# A nanobody against an Imm32 family immunity protein

Target, an Imm32 family immunity protein from Brevundimonas sp.: MPAATPEDQKAVSEIYDALWALVDRRTQPEQFPEFVATRHHENAVELAGNTDGLLLLAAYALRTAMAKHEGYHEHIDEVAFAKAGSVSVIISRL

Starting nanobody, numbered sequentially rather than by an antibody scheme: QVQLQESGGGVVGPGGSLRLACAFSGRYLRNFVIAWFRQTPGEERDFVAAIDWNGDDTSYGDFVEGRFTITRDNAKNTVNLQMNFLKPEDTADYYCAAAYSIYSLDRPKYWGQGTQVTVSS

Backbone model:
């Protein structure tokens, strides 16, 4: 699959910037993004979060999609924005 | 609110070293690409170095020529610029800046106040 063109990269970057502007407007001192990934017994993974947690998930996916290098990846774990107890999630660009 | 504060500037002789730090507060540093810029009076800001969200991808201005190293510690909300083999030409005010992506480094969202580096004979 060909990498995104420069035109497409710019378009995704604008979407990404707008997404962060929204996240930033919503950010309050005692309101945090919440995200939990849970492995269920039947080959399912649940990705759950509040609005801000899901917006961050989308942001991580967008920046991964427009990464310059194959193999770029993001870890979503407690160091990023996942709650304690979440399974670790990796988003990778093939 | 996001705030950036630079530290570590000072005066050194040619060939000396300084370590600049950019302390980040307000929200998570890990959500930002961090860059260093420098400026001399009467000139435009020059790009020095940038580091992506995880520290996996770094870039440097051509004049750096392997002398500087940018690193980040997301747990401590800091970014550092190790500056070695300093030359008089490196004399400038150094600023850290935050952007959401490498594609937004031409218009960073947040700027620090700057720290002066002076390299004198």
């Amino acid at each position: 699959m060909p990498a995104a063109t420069p035109e497409d990269q710019k378009a995704v970057s604008e979407i990404y910037d707008a997404l962060w502007a929204l996240v930033d407007r919503r950010t309050q001192p005692e309101q945090f993004p919440e995200f939990v990934a849970t492995r269920h017994h039947e080959n399912a993974v649940e990705l759950a979060g509040n609005t801000d947690g899901l917006l961050l998930l989308a942001a991580y996916a967008l920046r991964t999609a427009m990464a310059k290098h194959e193999g770029y990846h993001e870890h979503i774990d407690e160091v990023a924005f996942a709650k304690a107890g979440s399974v670790s999630v990796i988003i990778s660009r093939l | 609110q996001v705030q950036l504060q630079e530290s570590g500037g000072g005066v050194v002789g040619p060939g000396g070293s300084l370590r600049l730090a950019c302390a980040f507060s307000g929200r998570y540093l890990r959500n930002f690409v961090i860059a260093w810029f420098r400026q001399t009076p009467g000139e435009e800001r020059d790009f020095v170095a940038a580091i992506d969200w995880n520290g996996d991808d770094t870039s440097y201005g051509d004049f750096v020529e392997g002398r500087f190293t940018i690193t980040r510690d997301n747990a401590k909300n800091t970014v550092n610029l190790q500056m070695n083999f300093l030359k008089p030409e490196d004399t400038a005010d150094y600023y850290c800046a935050a952007a959401y992506s490498i594609y937004s480094l031409d218009r960073p969202k947040y700027w620090g106040q700057g720290t002066q580096v002076t390299v004198s004979s």

All structures here are models, and all binding effects are predicted from them rather than measured.

## The loops around the target's Tyr16 and Asp17

The first mutant has proline in place of the binder's Ser104, a CDR3 residue that hydrogen-bonds to the target's Asp17. Predicted binding is weaker than for the starting design, which remains the incumbent, the best design so far. No reliable binding geometry emerges. Proline has no hydroxyl to offer the carboxylate and also constrains the backbone; either could matter.

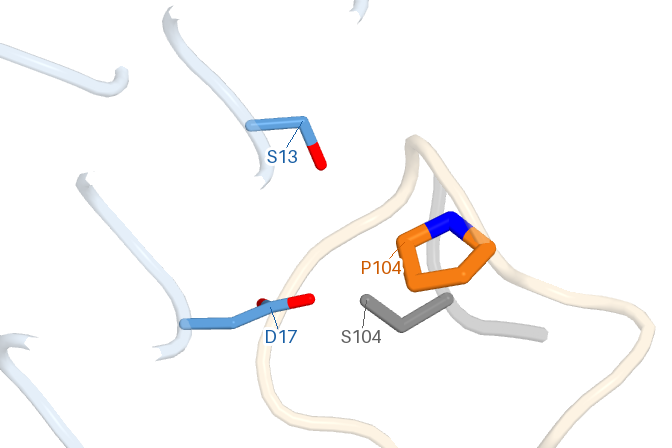
Proline in place of Ser104, overlaid on the incumbent's pose near Ser13 and Asp17, with the old side chain gray, the new one orange and target residues blue. In every panel, a dashed line is a polar contact in that particular model; the description keeps to bonds found in a majority of the models.

Next come leucine in place of Arg27 in CDR1 and lysine in place of Ser101 in CDR3. The arginine touches the target's Thr27 and hydrogen-bonds to its Gln31 backbone, while the serine lies against its Tyr16. The model suggests that this mutant binds worse. Its placement is uncertain, so contacts cannot tell us why.

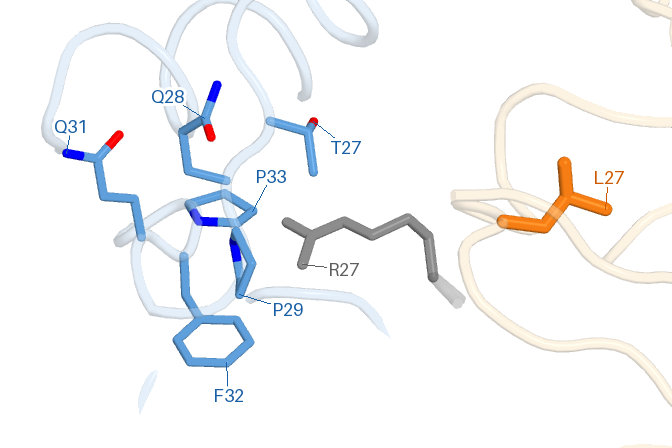
Leucine in place of Arg27, overlaid on the incumbent's pose near the target's Thr27, Gln31, Phe32 and Pro33.

Now take glutamine in place of Asp57, a CDR2 residue grazing the target's His69, with asparagine in place of Tyr100, whose CDR3 ring meets the target's Tyr16 and Trp20. This binder is expected to grip less well and has no dependable pose. Lost aromatic surface is a possible cause, though neither substitution is tested alone.

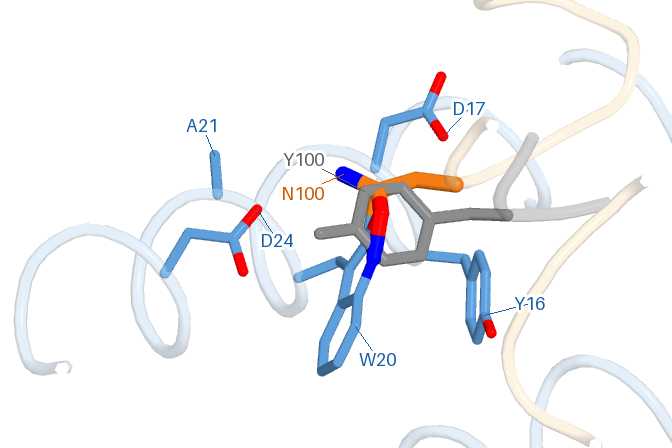
Asparagine in place of Tyr100, with the target's Tyr16, Asp17, Trp20 and Asp24.

The following mutant has histidine in place of Trp53, glutamine in place of Ser101 and lysine in place of Arg107. On the target, CDR2's Trp53 contacts Tyr16 and Arg63, Ser101 touches Tyr16, and CDR3's Arg107 forms a salt bridge with Asp17. The prediction classes the set as affinity-enhancing, and all three enter the incumbent.

Gln101 keeps the Tyr16 contact and hydrogen-bonds to the target's Asp17 and to both the side chain and backbone of its Ser13. His53 retains only Arg63, and Lys107 has no lasting partner. In CDR1, Arg27 gains a salt bridge to the target's Asp24, and Tyr28 reaches its Ala80 and Phe81. Glutamine's longer reach and polar amide may offset the losses, but the credit belongs to the set.

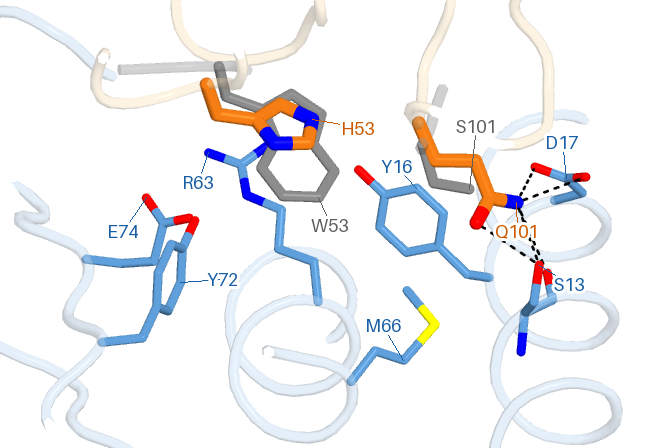
Glutamine in place of Ser101 and histidine in place of Trp53, with the target's Ser13, Tyr16, Asp17 and Arg63.

## CDR1 and the neighboring loops

The binder's Asn31 now touches the target's Trp20 and hydrogen-bonds to its Tyr60. With arginine in place of Asn31, computed binding is weaker than for the incumbent. The Trp20 contact survives, but the hydrogen bond goes, as do the new contacts of the binder's Arg27 and Tyr28. A long cation may sit poorly near the target's Arg63.

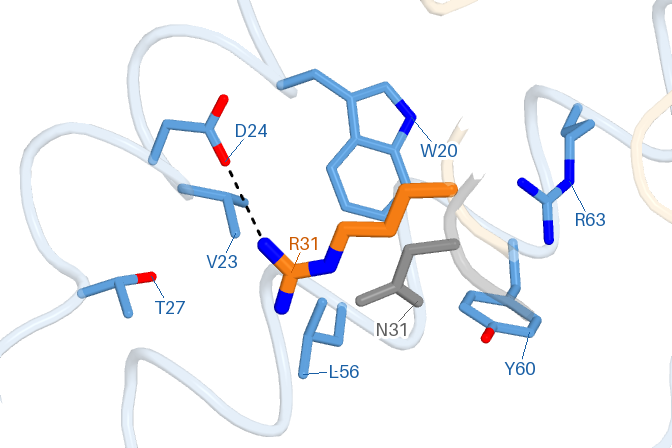
Arginine in place of Asn31, with the target's Trp20, Tyr60 and Arg63.

Consider leucine in place of Tyr28 with threonine in place of Asn31. The old residues contact the target's Ala80 and Phe81, and its Trp20 and Tyr60, respectively. In the model, this mutant binds far worse and finds no convincing pose. Losing a ring and an amide together may leave CDR1 poorly anchored.

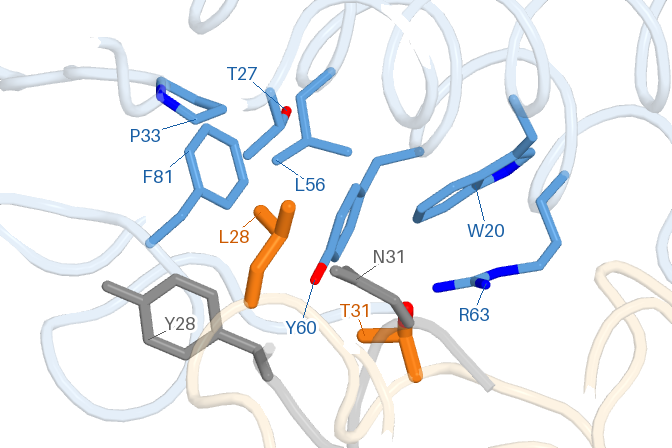
Leucine in place of Tyr28 and threonine in place of Asn31, with the target's Trp20, Tyr60 and Phe81.

Glutamate in place of Asp57 lengthens a side chain that only brushes the target's Lys68 and His69. The predicted grip is poorer. Glu57 gains a hydrogen bond to His69, and the binder's Tyr28 reaches the target's Pro33, but Arg27 loses its salt bridge to the target's Asp24. A bond gained at the edge may not repay one lost elsewhere.

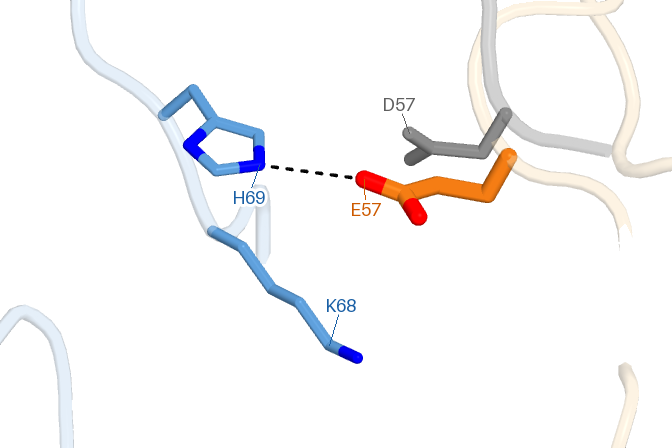
Glutamate in place of Asp57, with the target's Lys68 and His69.

Another mutant combines phenylalanine in place of Tyr28, proline in place of His53 and histidine in place of Gln101. On the target, the old residues meet Ala80 and Phe81, Arg63, and the Ser13, Tyr16 and Asp17 patch, respectively. The predicted effect is strongly affinity-reducing. With all three loops altered and no trustworthy pose, the cause stays unresolved.

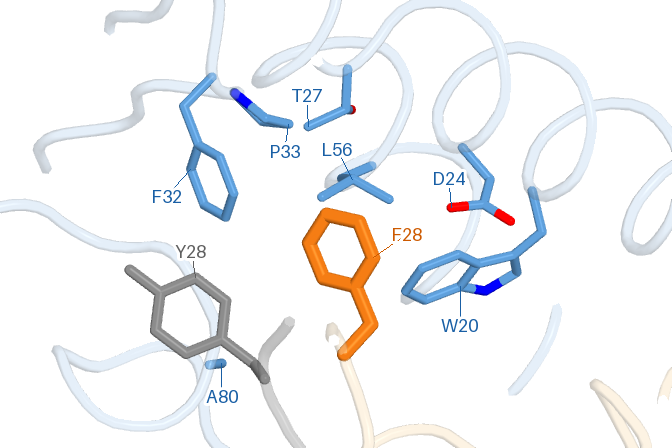
Phenylalanine in place of Tyr28, with the target's Trp20, Pro33 and Ala80.

Tyrosine in place of Arg27 is paired with tryptophan in place of Tyr100. Both old residues bond to the target's Asp24, and Tyr100 also lies against its Tyr16 and Trp20, with a backbone hydrogen bond to Tyr16. Binding is predicted to be much weaker than for the incumbent. The complex is poorly defined, perhaps because Asp24 loses two partners at once.

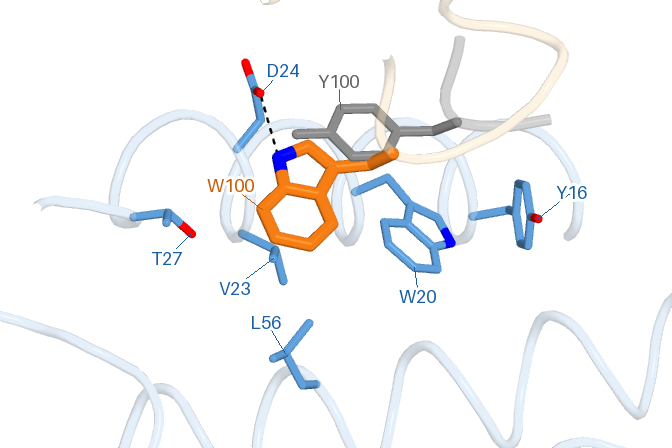
Tryptophan in place of Tyr100, with the target's Tyr16, Trp20 and Asp24.

Next, phenylalanine in place of Arg27 accompanies alanine in place of Leu29. The arginine has its salt bridge to the target's Asp24, while the CDR1 leucine makes no persistent contact. The model suggests better binding, and both substitutions join the incumbent.

The pose shifts. Phe27 rests against the target's Phe32 and Pro33, while Tyr28 leaves Ala80 and Phe81 for the target's Trp20, Val23 and Leu56. The binder's Arg30 loses contact with the target's Tyr60. Two rings on nonpolar surface plausibly outweigh the salt bridge. Ala29 has no steady partner, though it could help reshape the loop.

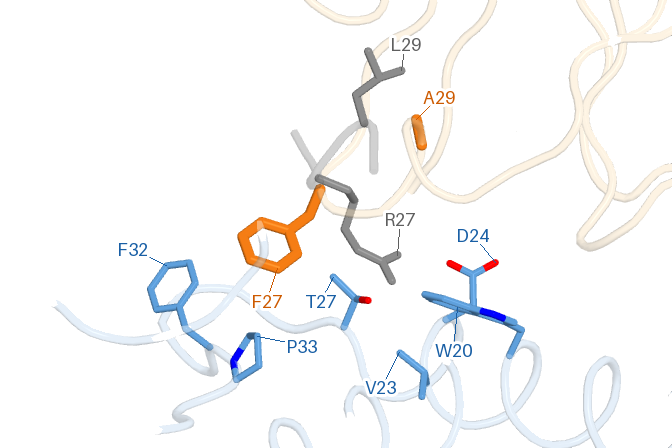
Phenylalanine in place of Arg27 and alanine in place of Leu29, with the target's Trp20, Asp24, Phe32 and Pro33.

## The target's Trp20 and its surroundings

We turn to phenylalanine in place of Tyr28 with valine in place of Asn31. Tyr28 occupies its new nonpolar patch, and Asn31 touches the target's Trp20 and hydrogen-bonds to its Tyr60 and Arg63. This binder is expected to grip far less well, and its position is unresolved. Valine's side chain cannot make those bonds, though the missing tyrosine hydroxyl may also matter.

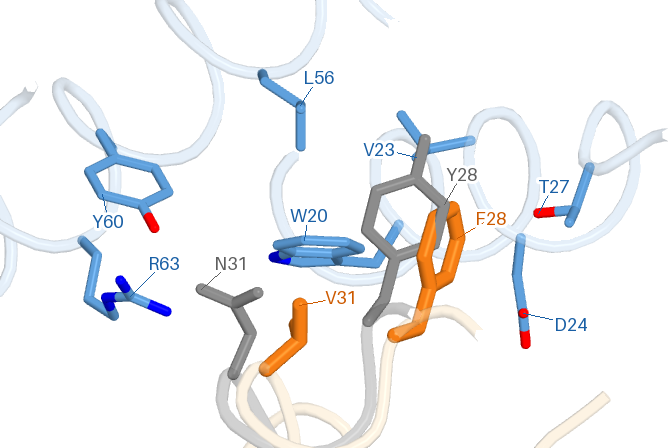
Phenylalanine in place of Tyr28 and valine in place of Asn31, overlaid on the incumbent's pose near Trp20, Tyr60 and Arg63.

Valine in place of Tyr100 comes with histidine in place of Gln101. Tyr100 now covers the target's Asp17, Trp20, Ala21 and Asp24, hydrogen-bonding to the last, and Gln101 bonds to its Ser13 and Asp17. The prediction classes the pair as strongly affinity-reducing. No reliable pose remains, perhaps because two adjacent CDR3 anchors change together.

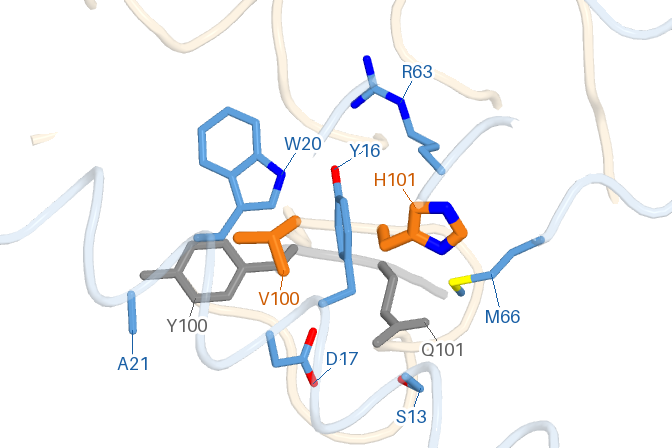
Valine in place of Tyr100 and histidine in place of Gln101, with the target's Ser13, Asp17, Trp20 and Ala21.

Now take tryptophan in place of Phe27, which contacts the target's Phe32 and Pro33, and phenylalanine in place of Asn54, a CDR2 residue skimming its Tyr72. Computed binding is weaker than for the incumbent. Yet Trp27 adds the target's Leu56, Phe54 meets its Tyr72 and Glu74, and the binder's Tyr28 and Asn31 also gain contacts. These gains do not explain the result.

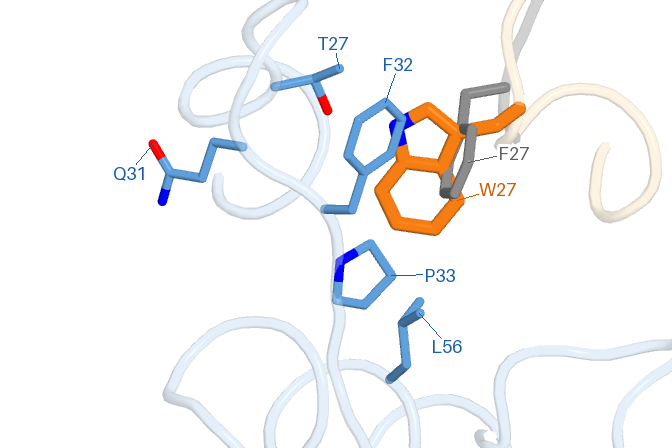
Tryptophan in place of Phe27, with the target's Phe32, Pro33 and Leu56.

Tyrosine in place of Phe27 and asparagine in place of Tyr28 alter the rings facing the target's Phe32 and Pro33, and its Trp20, Val23 and Leu56. In the model, this mutant binds far worse. Tyr27 keeps both partners and adds the target's Thr27, but Asn28 retains only Trp20, and the binder's Tyr100 loses Asp24. A small amide probably covers the nonpolar patch poorly.

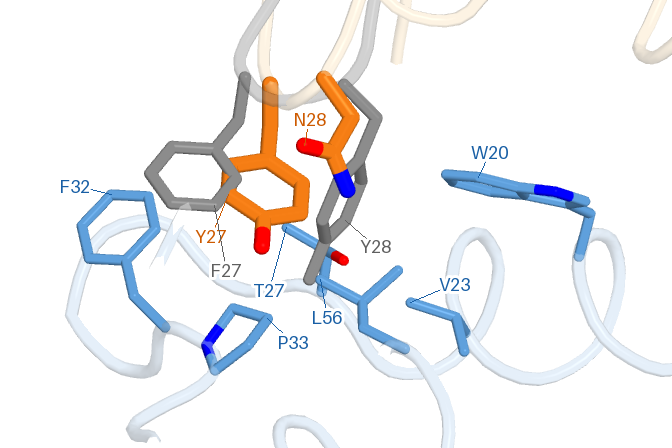
Asparagine in place of Tyr28 and tyrosine in place of Phe27, with the target's Trp20, Val23, Phe32 and Leu56.

Isoleucine in place of Phe27, arginine in place of Tyr28 and asparagine in place of Tyr100 change the same two rings and the one spanning the target's Asp17 to Asp24. The predicted grip is much poorer, with no credible pose. The combined loss of aromatic surface is a likely reason.

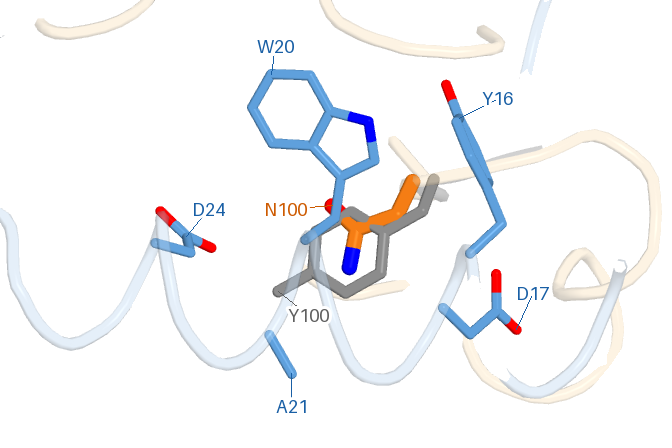
Asparagine in place of Tyr100, overlaid on the incumbent's pose near Asp17, Trp20, Ala21 and Asp24.

Glutamate in place of Asn31 changes the residue that touches the target's Trp20 and hydrogen-bonds to its Tyr60 and Arg63. The predicted effect is affinity-enhancing, and this mutant becomes the incumbent. Glu31 keeps all three partners, adds packing against Tyr60 and forms a salt bridge with Arg63. The binder's Phe27 also reaches the target's Thr27. Charge complementarity is the likely reason, consistent with arginine's poorer showing here in an earlier pose.

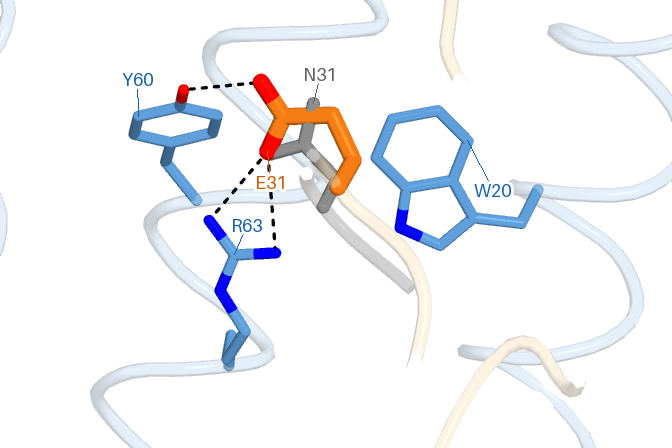
Glutamate in place of Asn31, with the target's Trp20, Tyr60 and Arg63.

Tyrosine in place of Gln101 puts a ring where an amide bonds to the target's Ser13 and Asp17 beside its Tyr16. Predicted binding is weaker than for the incumbent. Tyr101 touches Ser13 and Tyr16 but makes none of those hydrogen bonds, and the binder's Glu31 loses its backbone bond to the target's Arg63. This site seems to value well-placed polar groups over bulk.

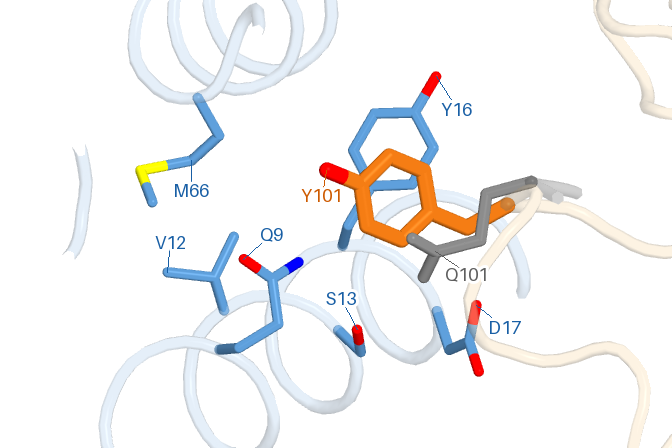
Tyrosine in place of Gln101, with the target's Ser13, Tyr16 and Asp17.

## The whole interface

The best design carries Phe27, Ala29, Glu31, His53, Gln101 and Lys107. It is predicted to bind far better than the starting nanobody, with a confidently modelled interface.

Final sequence: QVQLQESGGGVVGPGGSLRLACAFSGFYAREFVIAWFRQTPGEERDFVAAIDHNGDDTSYGDFVEGRFTITRDNAKNTVNLQMNFLKPEDTADYYCAAAYQIYSLDKPKYWGQGTQVTVSS

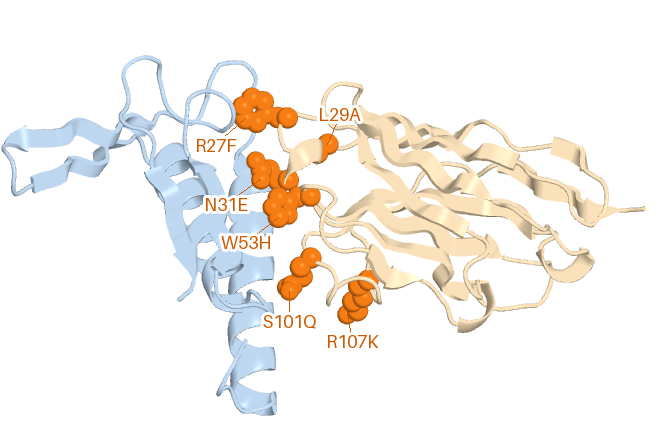
The final complex, with the target pale blue, the binder pale orange and side chains that differ from the start as orange spheres.

The predictions favor aromatic cover around the target's Trp20. The binder's Tyr28, Phe32 and Tyr100 all contact it, while Phe27 covers the target's Thr27, Phe32 and Pro33. Every mutant replacing Tyr28 or Tyr100 fares worse, although each also carries other substitutions.

Around these rings, the models favor matched polar groups. The clearest cases are glutamate at binder position 31, facing Tyr60 and Arg63, and glutamine at 101, facing Ser13 and Asp17. The binder's His53 hydrogen-bonds to the target's Arg63 and Glu74, Ser104 to its Asp17, and Tyr100 and Tyr110 to its Asp24.

The predictions argue against arginine at binder position 31, glutamate at 57, tyrosine at 101 and proline at 104, and suggest caution with extra bulk at 27 and 54 together. Above all, they favor additions that leave the existing aromatic contacts and polar bonds intact.